# A minibinder against a Flavobacteriales ABC transporter ATPase

The binder covers a surface of helices, loops and a little strand on an ABC transporter ATPase from Flavobacteriales, where leucine, methionine and aromatic side chains lie among charged ones. Every structure and outcome here is computed rather than measured.

Target sequence: MKVAFDKLPLEAKVWMYQTNSFITSEMESRINQFGDEFLMNWESHGIPVEGSIDVLKGHFIRIAAFTDEPSMCGRAQDAQVNLVKQLEVDLHIQLMDRLLLAFQGLEELNFVEMSNVADGINSGSIKAETVFYNNLVGSKEEFVAAWEVSASSSWLDRFF

Starting binder, 94 residues: LEREERRERIRERLENPEEPKIIRNRIQDAFGGEPSDEVDEYFEAILEIYENGDALLLEAFMNSLEVRIPDDNKDDWKELAEELKDEIEEKAAR

In silico complex, binder last:
């Protein structure tokens, strides 16, 4: 059941996905079309999931879910992963590379492989105040507080 | 396909195909014991950092995931992170 992200409670689960490919408005329309159909049929233990799917900054897909249950079943969690895999195939993009980190550059996002983060910091291309997109957030509360933060305010802080 | 290629590279680099299974099972158990594609993604990321020998990055990344670990399993998670960090440091000393 589609529910706007702003209307979801703070305990809603969040999954962040990113691609280093730019999501065009045509691709976003296709994501919204697949997402709306998915949200109509998304259930946990036979109960409709209240959820949202949104494209952010031309590079991220935020999937959010709330149920009245204490926890979502594994089948419901796998269903949104299967949607993302379907989007990868349909749009010819990668969405599930957890080793690719996104930082804000001058006019566009800079994507850095995790193995290169130390070199980026040493060269000065990644600074303590550089905006970092922490896709490890798992709830709406964490997303609002800590998704878009300075690198030194994230789990990367020990490297500064 | 790209994910499976990455998994194969990690296994080859570790030089012991049983070690990735052991690490994977411990990660899965810490997350609650059910297999999931989400756990597999964290496993792949952890193994790549481990293979690259970056003990500080491994510790930082695994600590950032602690929020996703059930309270009853957080001690096991911390133990796994310390063991992998120690293994990296031990291999670097050879």

The binder meets this surface mainly through helices 3 and 4. Replacements are always in the binder, and the residues they touch are the target's. Each mutant is made from, and compared with, the best design so far.

## Leu57Thr and Arg68Pro

In helix 4, Leu57 packs on Met114 and Phe159, while Arg68 hydrogen-bonds to the backbone of Leu136 and Val137. Together the replacements produce looser predicted binding. No reliable pose emerges; threonine probably covers less hydrophobic surface, and proline gives up the hydrogen bonds and may distort the helix.

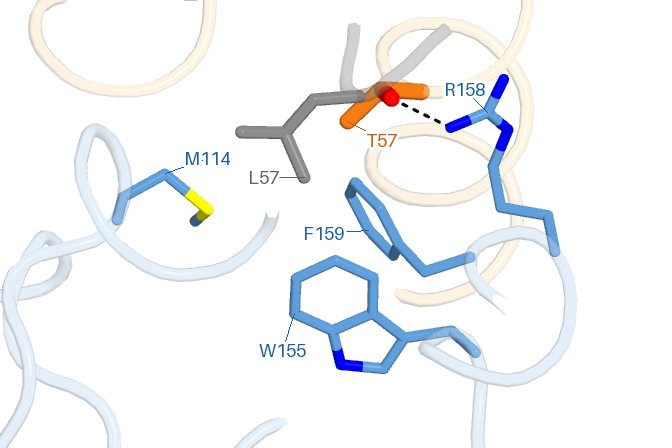
Leu57Thr beside Met114 and Phe159, with the old side chain gray, the new one orange and target residues blue. In every panel, a dashed line is a polar contact in that particular model; only those that persist from model to model count as bonds in the text.

## Arg3Tyr and Glu38Pro

Arg3, in helix 1, rests on Met96, and Glu38, early in helix 3, hydrogen-bonds to Trp15. We'd expect this mutant to bind about as well as the starting design, which stays. Tyr3 finds no lasting partner, Pro38 packs on Trp15 and Val81, and the binder's Tyr42 reaches Arg98. These gains may offset Asp37 losing Val81 and Lys85.

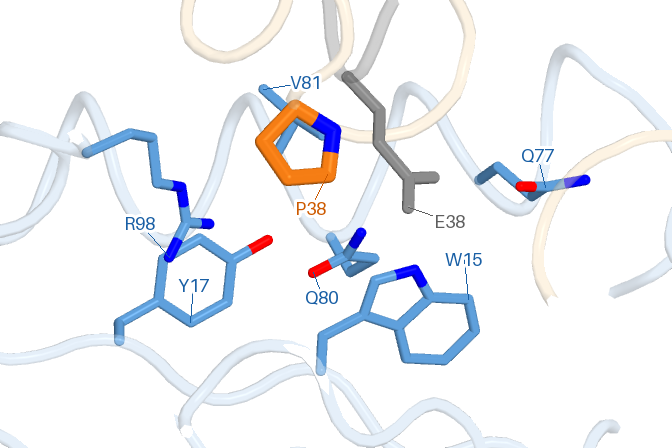
Glu38Pro with Trp15, Val81 and Arg98.

## Ile49His and Phe61Ala

Ile49 in helix 3 and Phe61 in helix 4 both touch Met114, and Phe61 also contacts Leu136 and Trp155. Following these replacements, the modelled complex shows greatly impaired binding. The pose is uncertain. Removing a central ring while adding a polar side chain nearby probably undermines the hydrophobic contact.

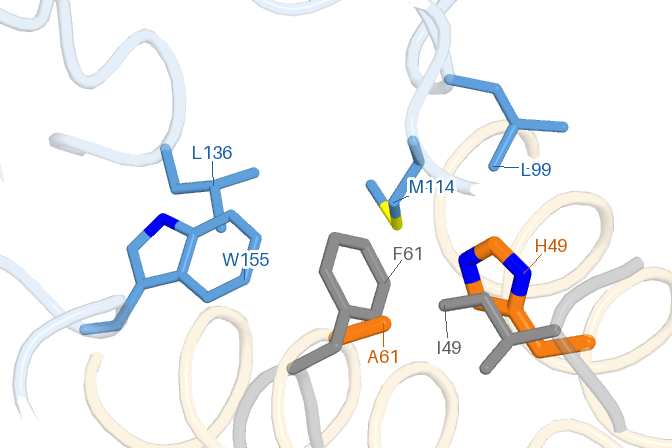
Phe61Ala and Ile49His, laid onto the earlier pose, with Met114, Leu136 and Trp155.

## Glu48Lys and Leu56Trp

Glu48 lies against Leu99, and Leu56, in helix 4, against Phe159. This pair weakens predicted affinity. With no trustworthy pose, I can't separate the charge reversal from the bulk of tryptophan.

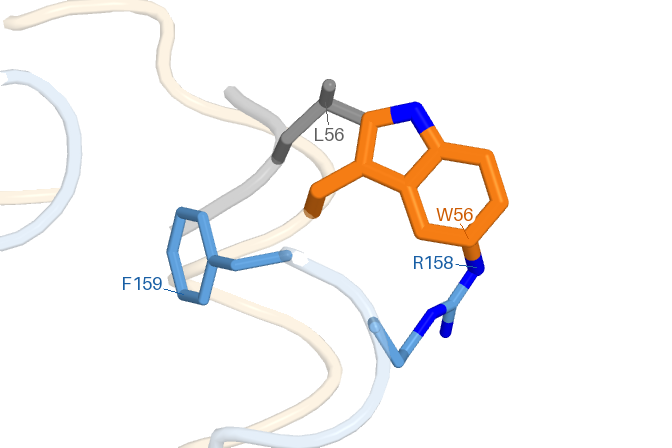
Leu56Trp beside Arg158 and Phe159.

## Leu56Tyr and Phe61Met

Leu56 covers Phe159, and Phe61 sits among Met114, Leu136 and Trp155. These replacements produce looser computed binding, without a dependable pose. Position 56 may lack room for a ring, or flexible methionine may substitute poorly for one at 61.

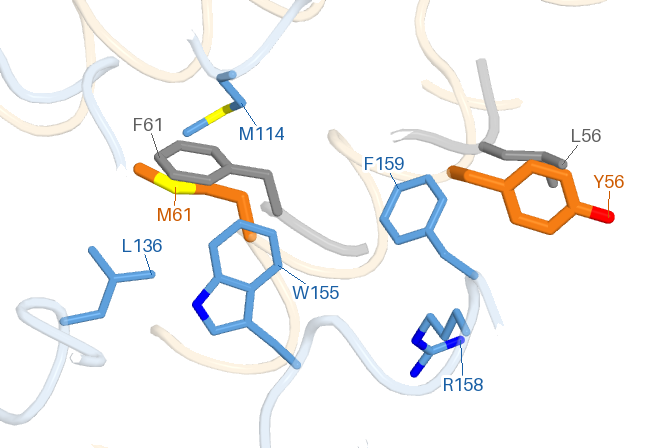
Phe61Met and Leu56Tyr with Met114, Leu136, Trp155 and Phe159.

## Glu38Asp and Phe61Trp

Glu38 bonds to Trp15, and Phe61 occupies the hydrophobic patch around Met114. We'd expect binding on par with the starting design, which is retained. Asp38 trades Trp15 for a salt bridge to Arg98, and Trp61 keeps the old partners while adding Arg98. Arg68 loses its bond to Leu136. A larger ring apparently fits, without net benefit in this pairing.

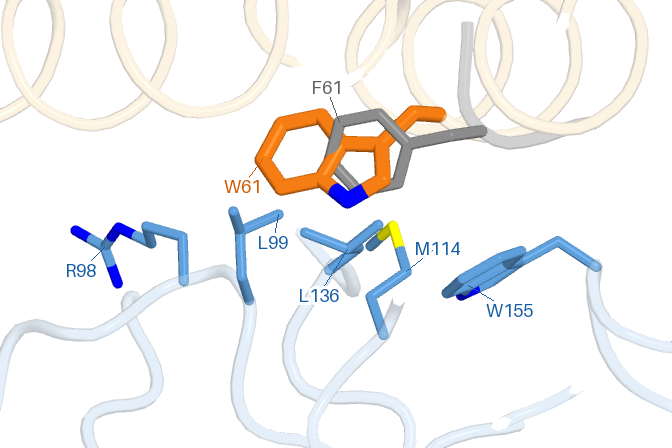
Phe61Trp among Arg98, Met114, Leu136 and Trp155.

## Glu48Gln and Ile49Ala

These helix 3 neighbours touch Leu99 and Met114, respectively. The mutant shows impaired predicted binding and no convincing pose. Glutamine preserves the shape of glutamate, so I suspect the lost isoleucine packing, though the lost charge could matter too.

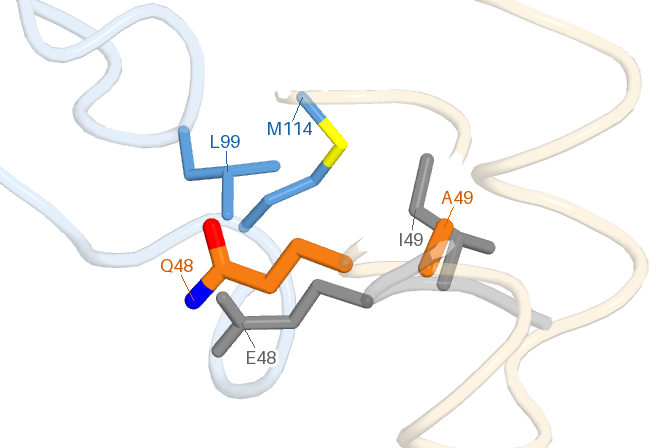
Glu48Gln and Ile49Ala, laid onto the earlier pose, with Leu99 and Met114.

## Leu57Arg and Leu65Ile

Leu57 contacts Met114 and Phe159, and Leu65, farther along helix 4, contacts Leu136. Replacing both weakens modelled affinity and leaves the pose unresolved. A charge against hydrophobic side chains is the likelier cause, although β-branched isoleucine also suits a helix less well than leucine.

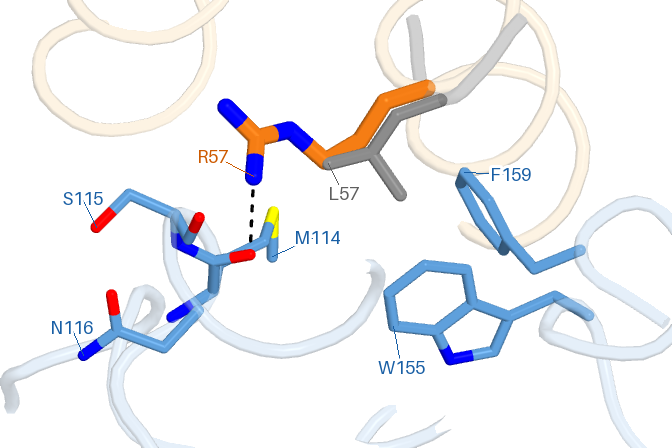
Leu57Arg near Met114, Trp155 and Phe159.

## Pro35Thr and Ser36Pro

Pro35, in the loop before helix 3, has no steady partner, and Ser36, starting that helix, grazes Asp78. These replacements produce much tighter predicted binding, and the mutant becomes the best design so far.

Thr35 packs on Gly74 and Gln77, while Pro36 still only brushes Asp78. The binder's Asp37 gains a hydrogen bond to Asn82, and the backbone of Glu38 gains one to Asp78, despite the nearby like charges. Arg68 loses its bond to Leu136. Proline suits a helix's first turn, so moving it may seat helix 3 better, but neither replacement is tested alone.

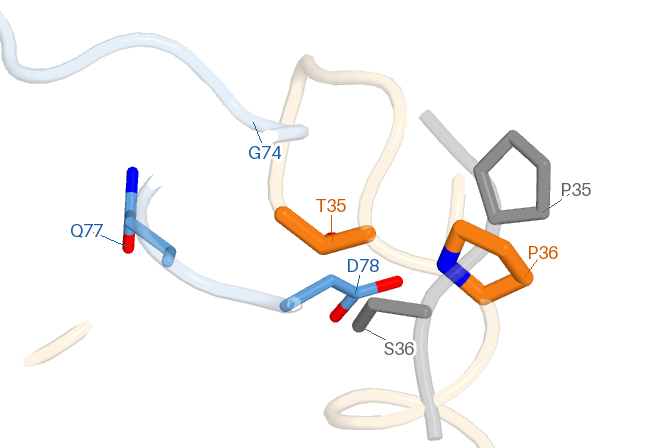
Pro35Thr and Ser36Pro with Gly74, Gln77 and Asp78, the old binder laid onto the new pose.

## Asp37His and Ala60Thr

Asp37 now packs on Asp78 and Val81, hydrogen-bonds to Asp78 and Asn82, and forms a salt bridge with Lys85. Ala60, in helix 4, nestles against Trp155, Arg158 and Phe159. We'd expect weaker binding from this mutant. His37 keeps its neighbours but exchanges the salt bridge for a hydrogen bond. Thr60 bonds to Arg158 but leaves Phe159, and Phe61 loses Trp155. The new hydrogen bonds apparently don't repay those losses.

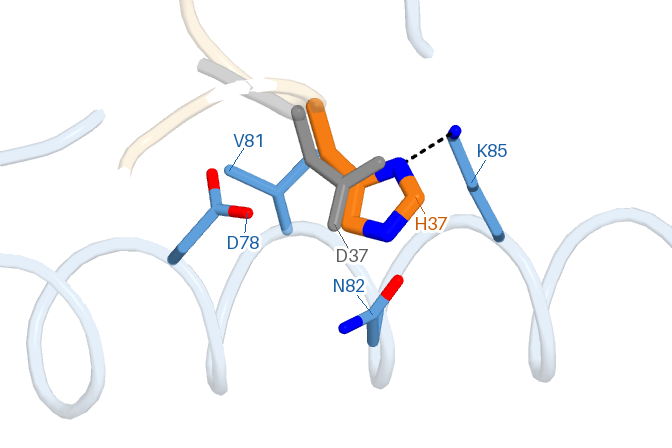
Asp37His with Asp78, Val81, Asn82 and Lys85.

## Asp37Ser and Arg68Tyr

Asp37 pairs with Lys85 and Asn82, while Arg68 here bonds to the backbone of Val14 and Val137. The modelled complex shows severely impaired binding. The pose changes: Ser37 has no stable contact, and Tyr68 lies against Met96, bonding to its backbone. The original residues probably fix the binder's orientation from separate points.

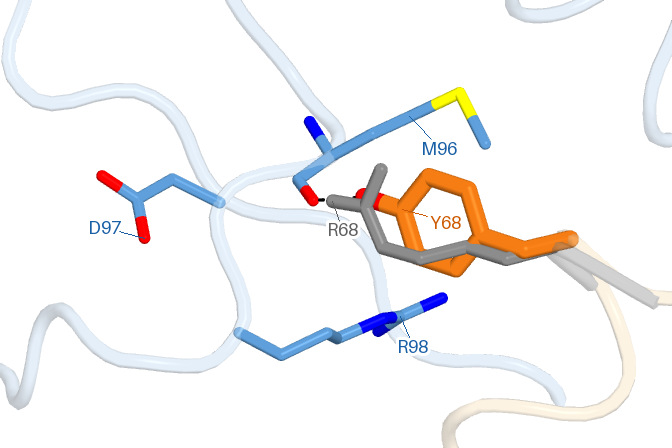
Arg68Tyr near Met96 and Arg98, the old binder laid onto the new pose.

## Arg3Asp and Tyr42Asp

Arg3 only skims Met96, and Tyr42, in helix 3, packs on Arg98. The pair sharply weakens predicted affinity. Asp3 makes no steady contact, and although Asp42 forms a salt bridge with Arg98, Thr35 loses Gly74, Asp37 loses Asn82, and Glu38 loses its backbone bond to Asp78. Arg68 also ends up near the like-charged Arg98. Losing the ring may unsettle helix 3.

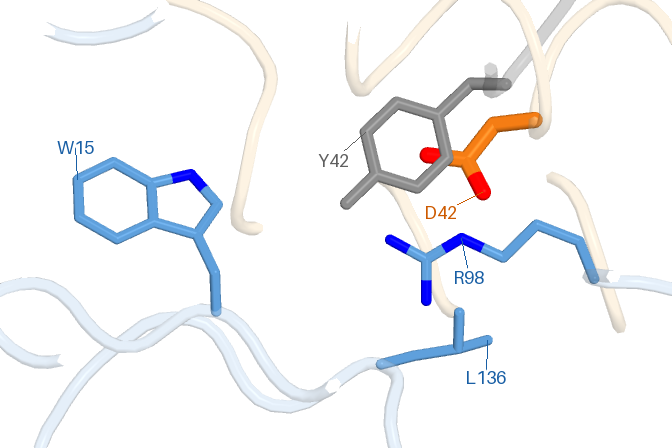
Tyr42Asp with Trp15, Arg98 and Leu136.

## Arg3Ile and Glu34Thr

Arg3 grazes Met96, and Glu34, in the loop, lightly touches Gly74, Arg75 and Asp78. These replacements produce roughly equivalent predicted binding and are not kept. Ile3 has no regular partner and Thr34 remains marginal, so little seems to change at the interface.

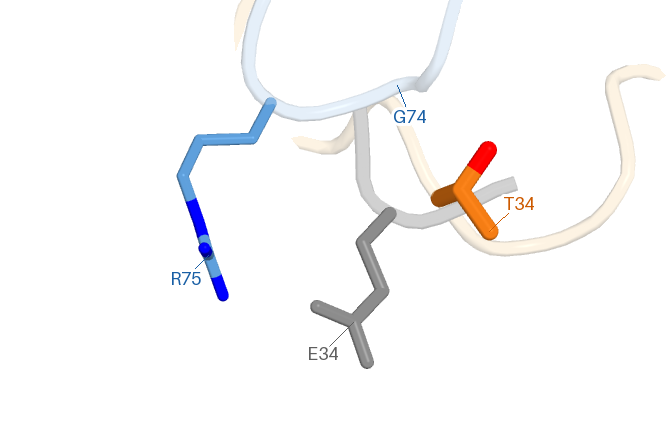
Glu34Thr near Gly74 and Arg75.

## Arg3Lys and Leu57Phe

Arg3 is at the edge of Met96, while Leu57 now contacts Met114, Trp155 and Phe159. We'd expect binding on par with the best design so far, which stands. Lys3 holds no contact, and Phe57 swaps Trp155 for Val117. Either large hydrophobic residue seems adequate at 57.

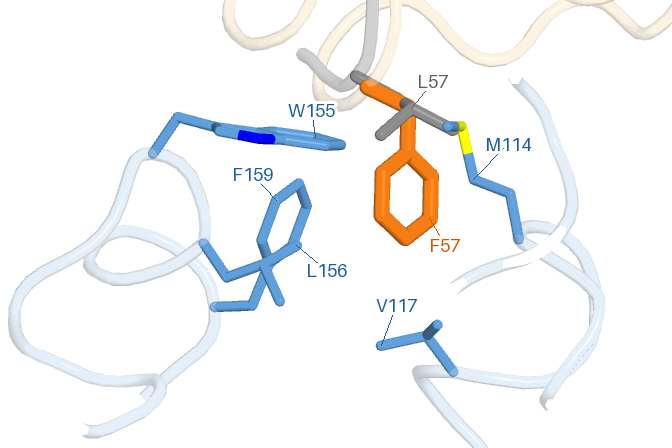
Leu57Phe among Met114, Val117, Trp155 and Phe159.

## Glu41Val and Phe61Tyr

Glu41, in helix 3, packs on Met96 and Arg98 and forms a salt bridge with the latter. Phe61 touches Arg98, Met114, Leu136 and Trp155. The complex shows improved predicted binding, and both replacements are carried forward.

Val41 packs on Val81 and Arg98, and Tyr61 keeps Met114, Leu136 and Trp155. The binder's Arg6 gains a salt bridge with Asp97, Tyr42 reaches Leu136, and Arg68 regains that residue's backbone, though Ile49 leaves Leu99. The Glu41 salt bridge appears dispensable, but the gain can't be assigned to either replacement.

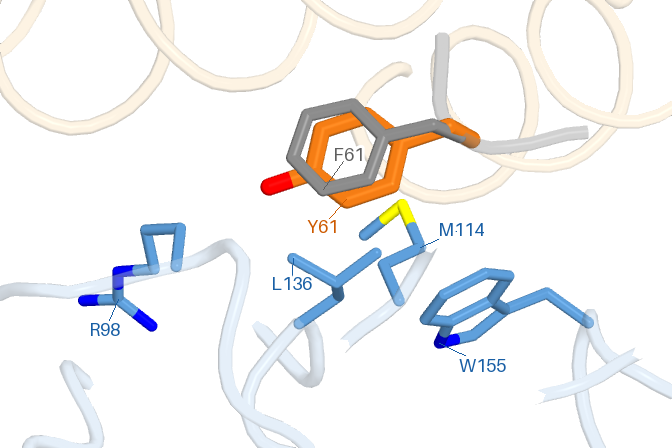
Phe61Tyr with Arg98, Met114, Leu136 and Trp155.

## Glu34Asp and Ser64Gly

Glu34 brushes Gly74, Arg75 and Asp78, and Ser64, in helix 4, packs on Leu136 and Trp155. The pair improves predicted affinity and is kept. Both new residues touch the target only lightly. Ile49 recovers Leu99, Ala60 packs on Phe159 and Arg68 on Gly138, while Val41 loses Val81 and Tyr42 loses Leu136. Glycine may let helix 4 settle closer, but the contacts offer no clear explanation.

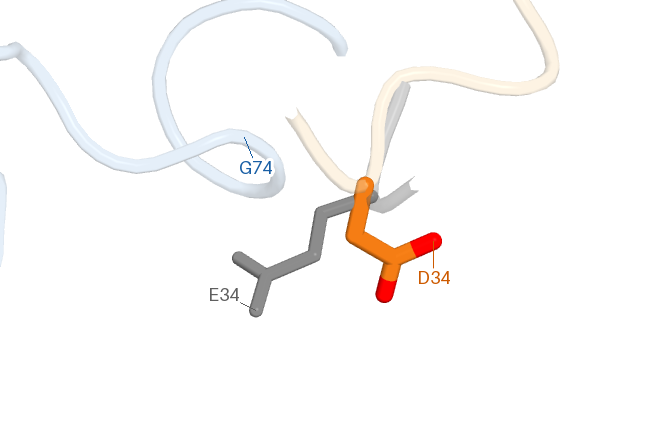
Glu34Asp near Gly74.

## What this target wants from a binder

The best design overall carries Glu34Asp, Pro35Thr, Ser36Pro, Glu41Val, Phe61Tyr and Ser64Gly. It has a confidently modelled interface and is predicted to bind far better than the start.

Final sequence: LEREERRERIRERLENPEEPKIIRNRIQDAFGGDTPDEVDVYFEAILEIYENGDALLLEAYMNGLEVRIPDDNKDDWKELAEELKDEIEEKAAR

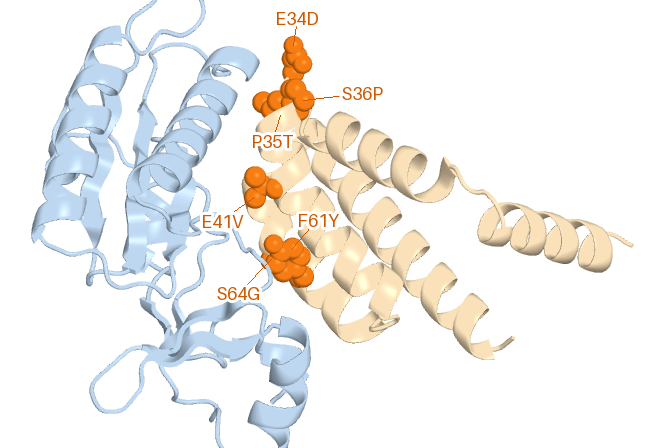
The whole final complex, target pale blue and binder pale orange, with side chains that differ from the start as orange spheres.

Since replacements come in pairs, single-position preferences are inferences. The predictions favor hydrophobic cover over the target's Leu99, Met114, Leu136, Trp155 and Phe159: an aromatic ring at binder position 61, leucine or phenylalanine at 57, and aliphatic residues at 49, 56 and 65. Small residues suit 60 and 64.

Around that patch, they favor Thr35 and Pro36 leading into the helix 3 contact, Asp37 facing Asn82 and Lys85, Val41 and Tyr42 against Arg98, and Arg68 reaching the target's backbone. Position 3 appears to contribute little.

They disfavor mutants that shrink 49 or 61, put polar residues at 49 or 57, place rings at 56, or give up Asp37, Tyr42 or Arg68. A new salt bridge or hydrogen bond is not enough when the surrounding fit suffers.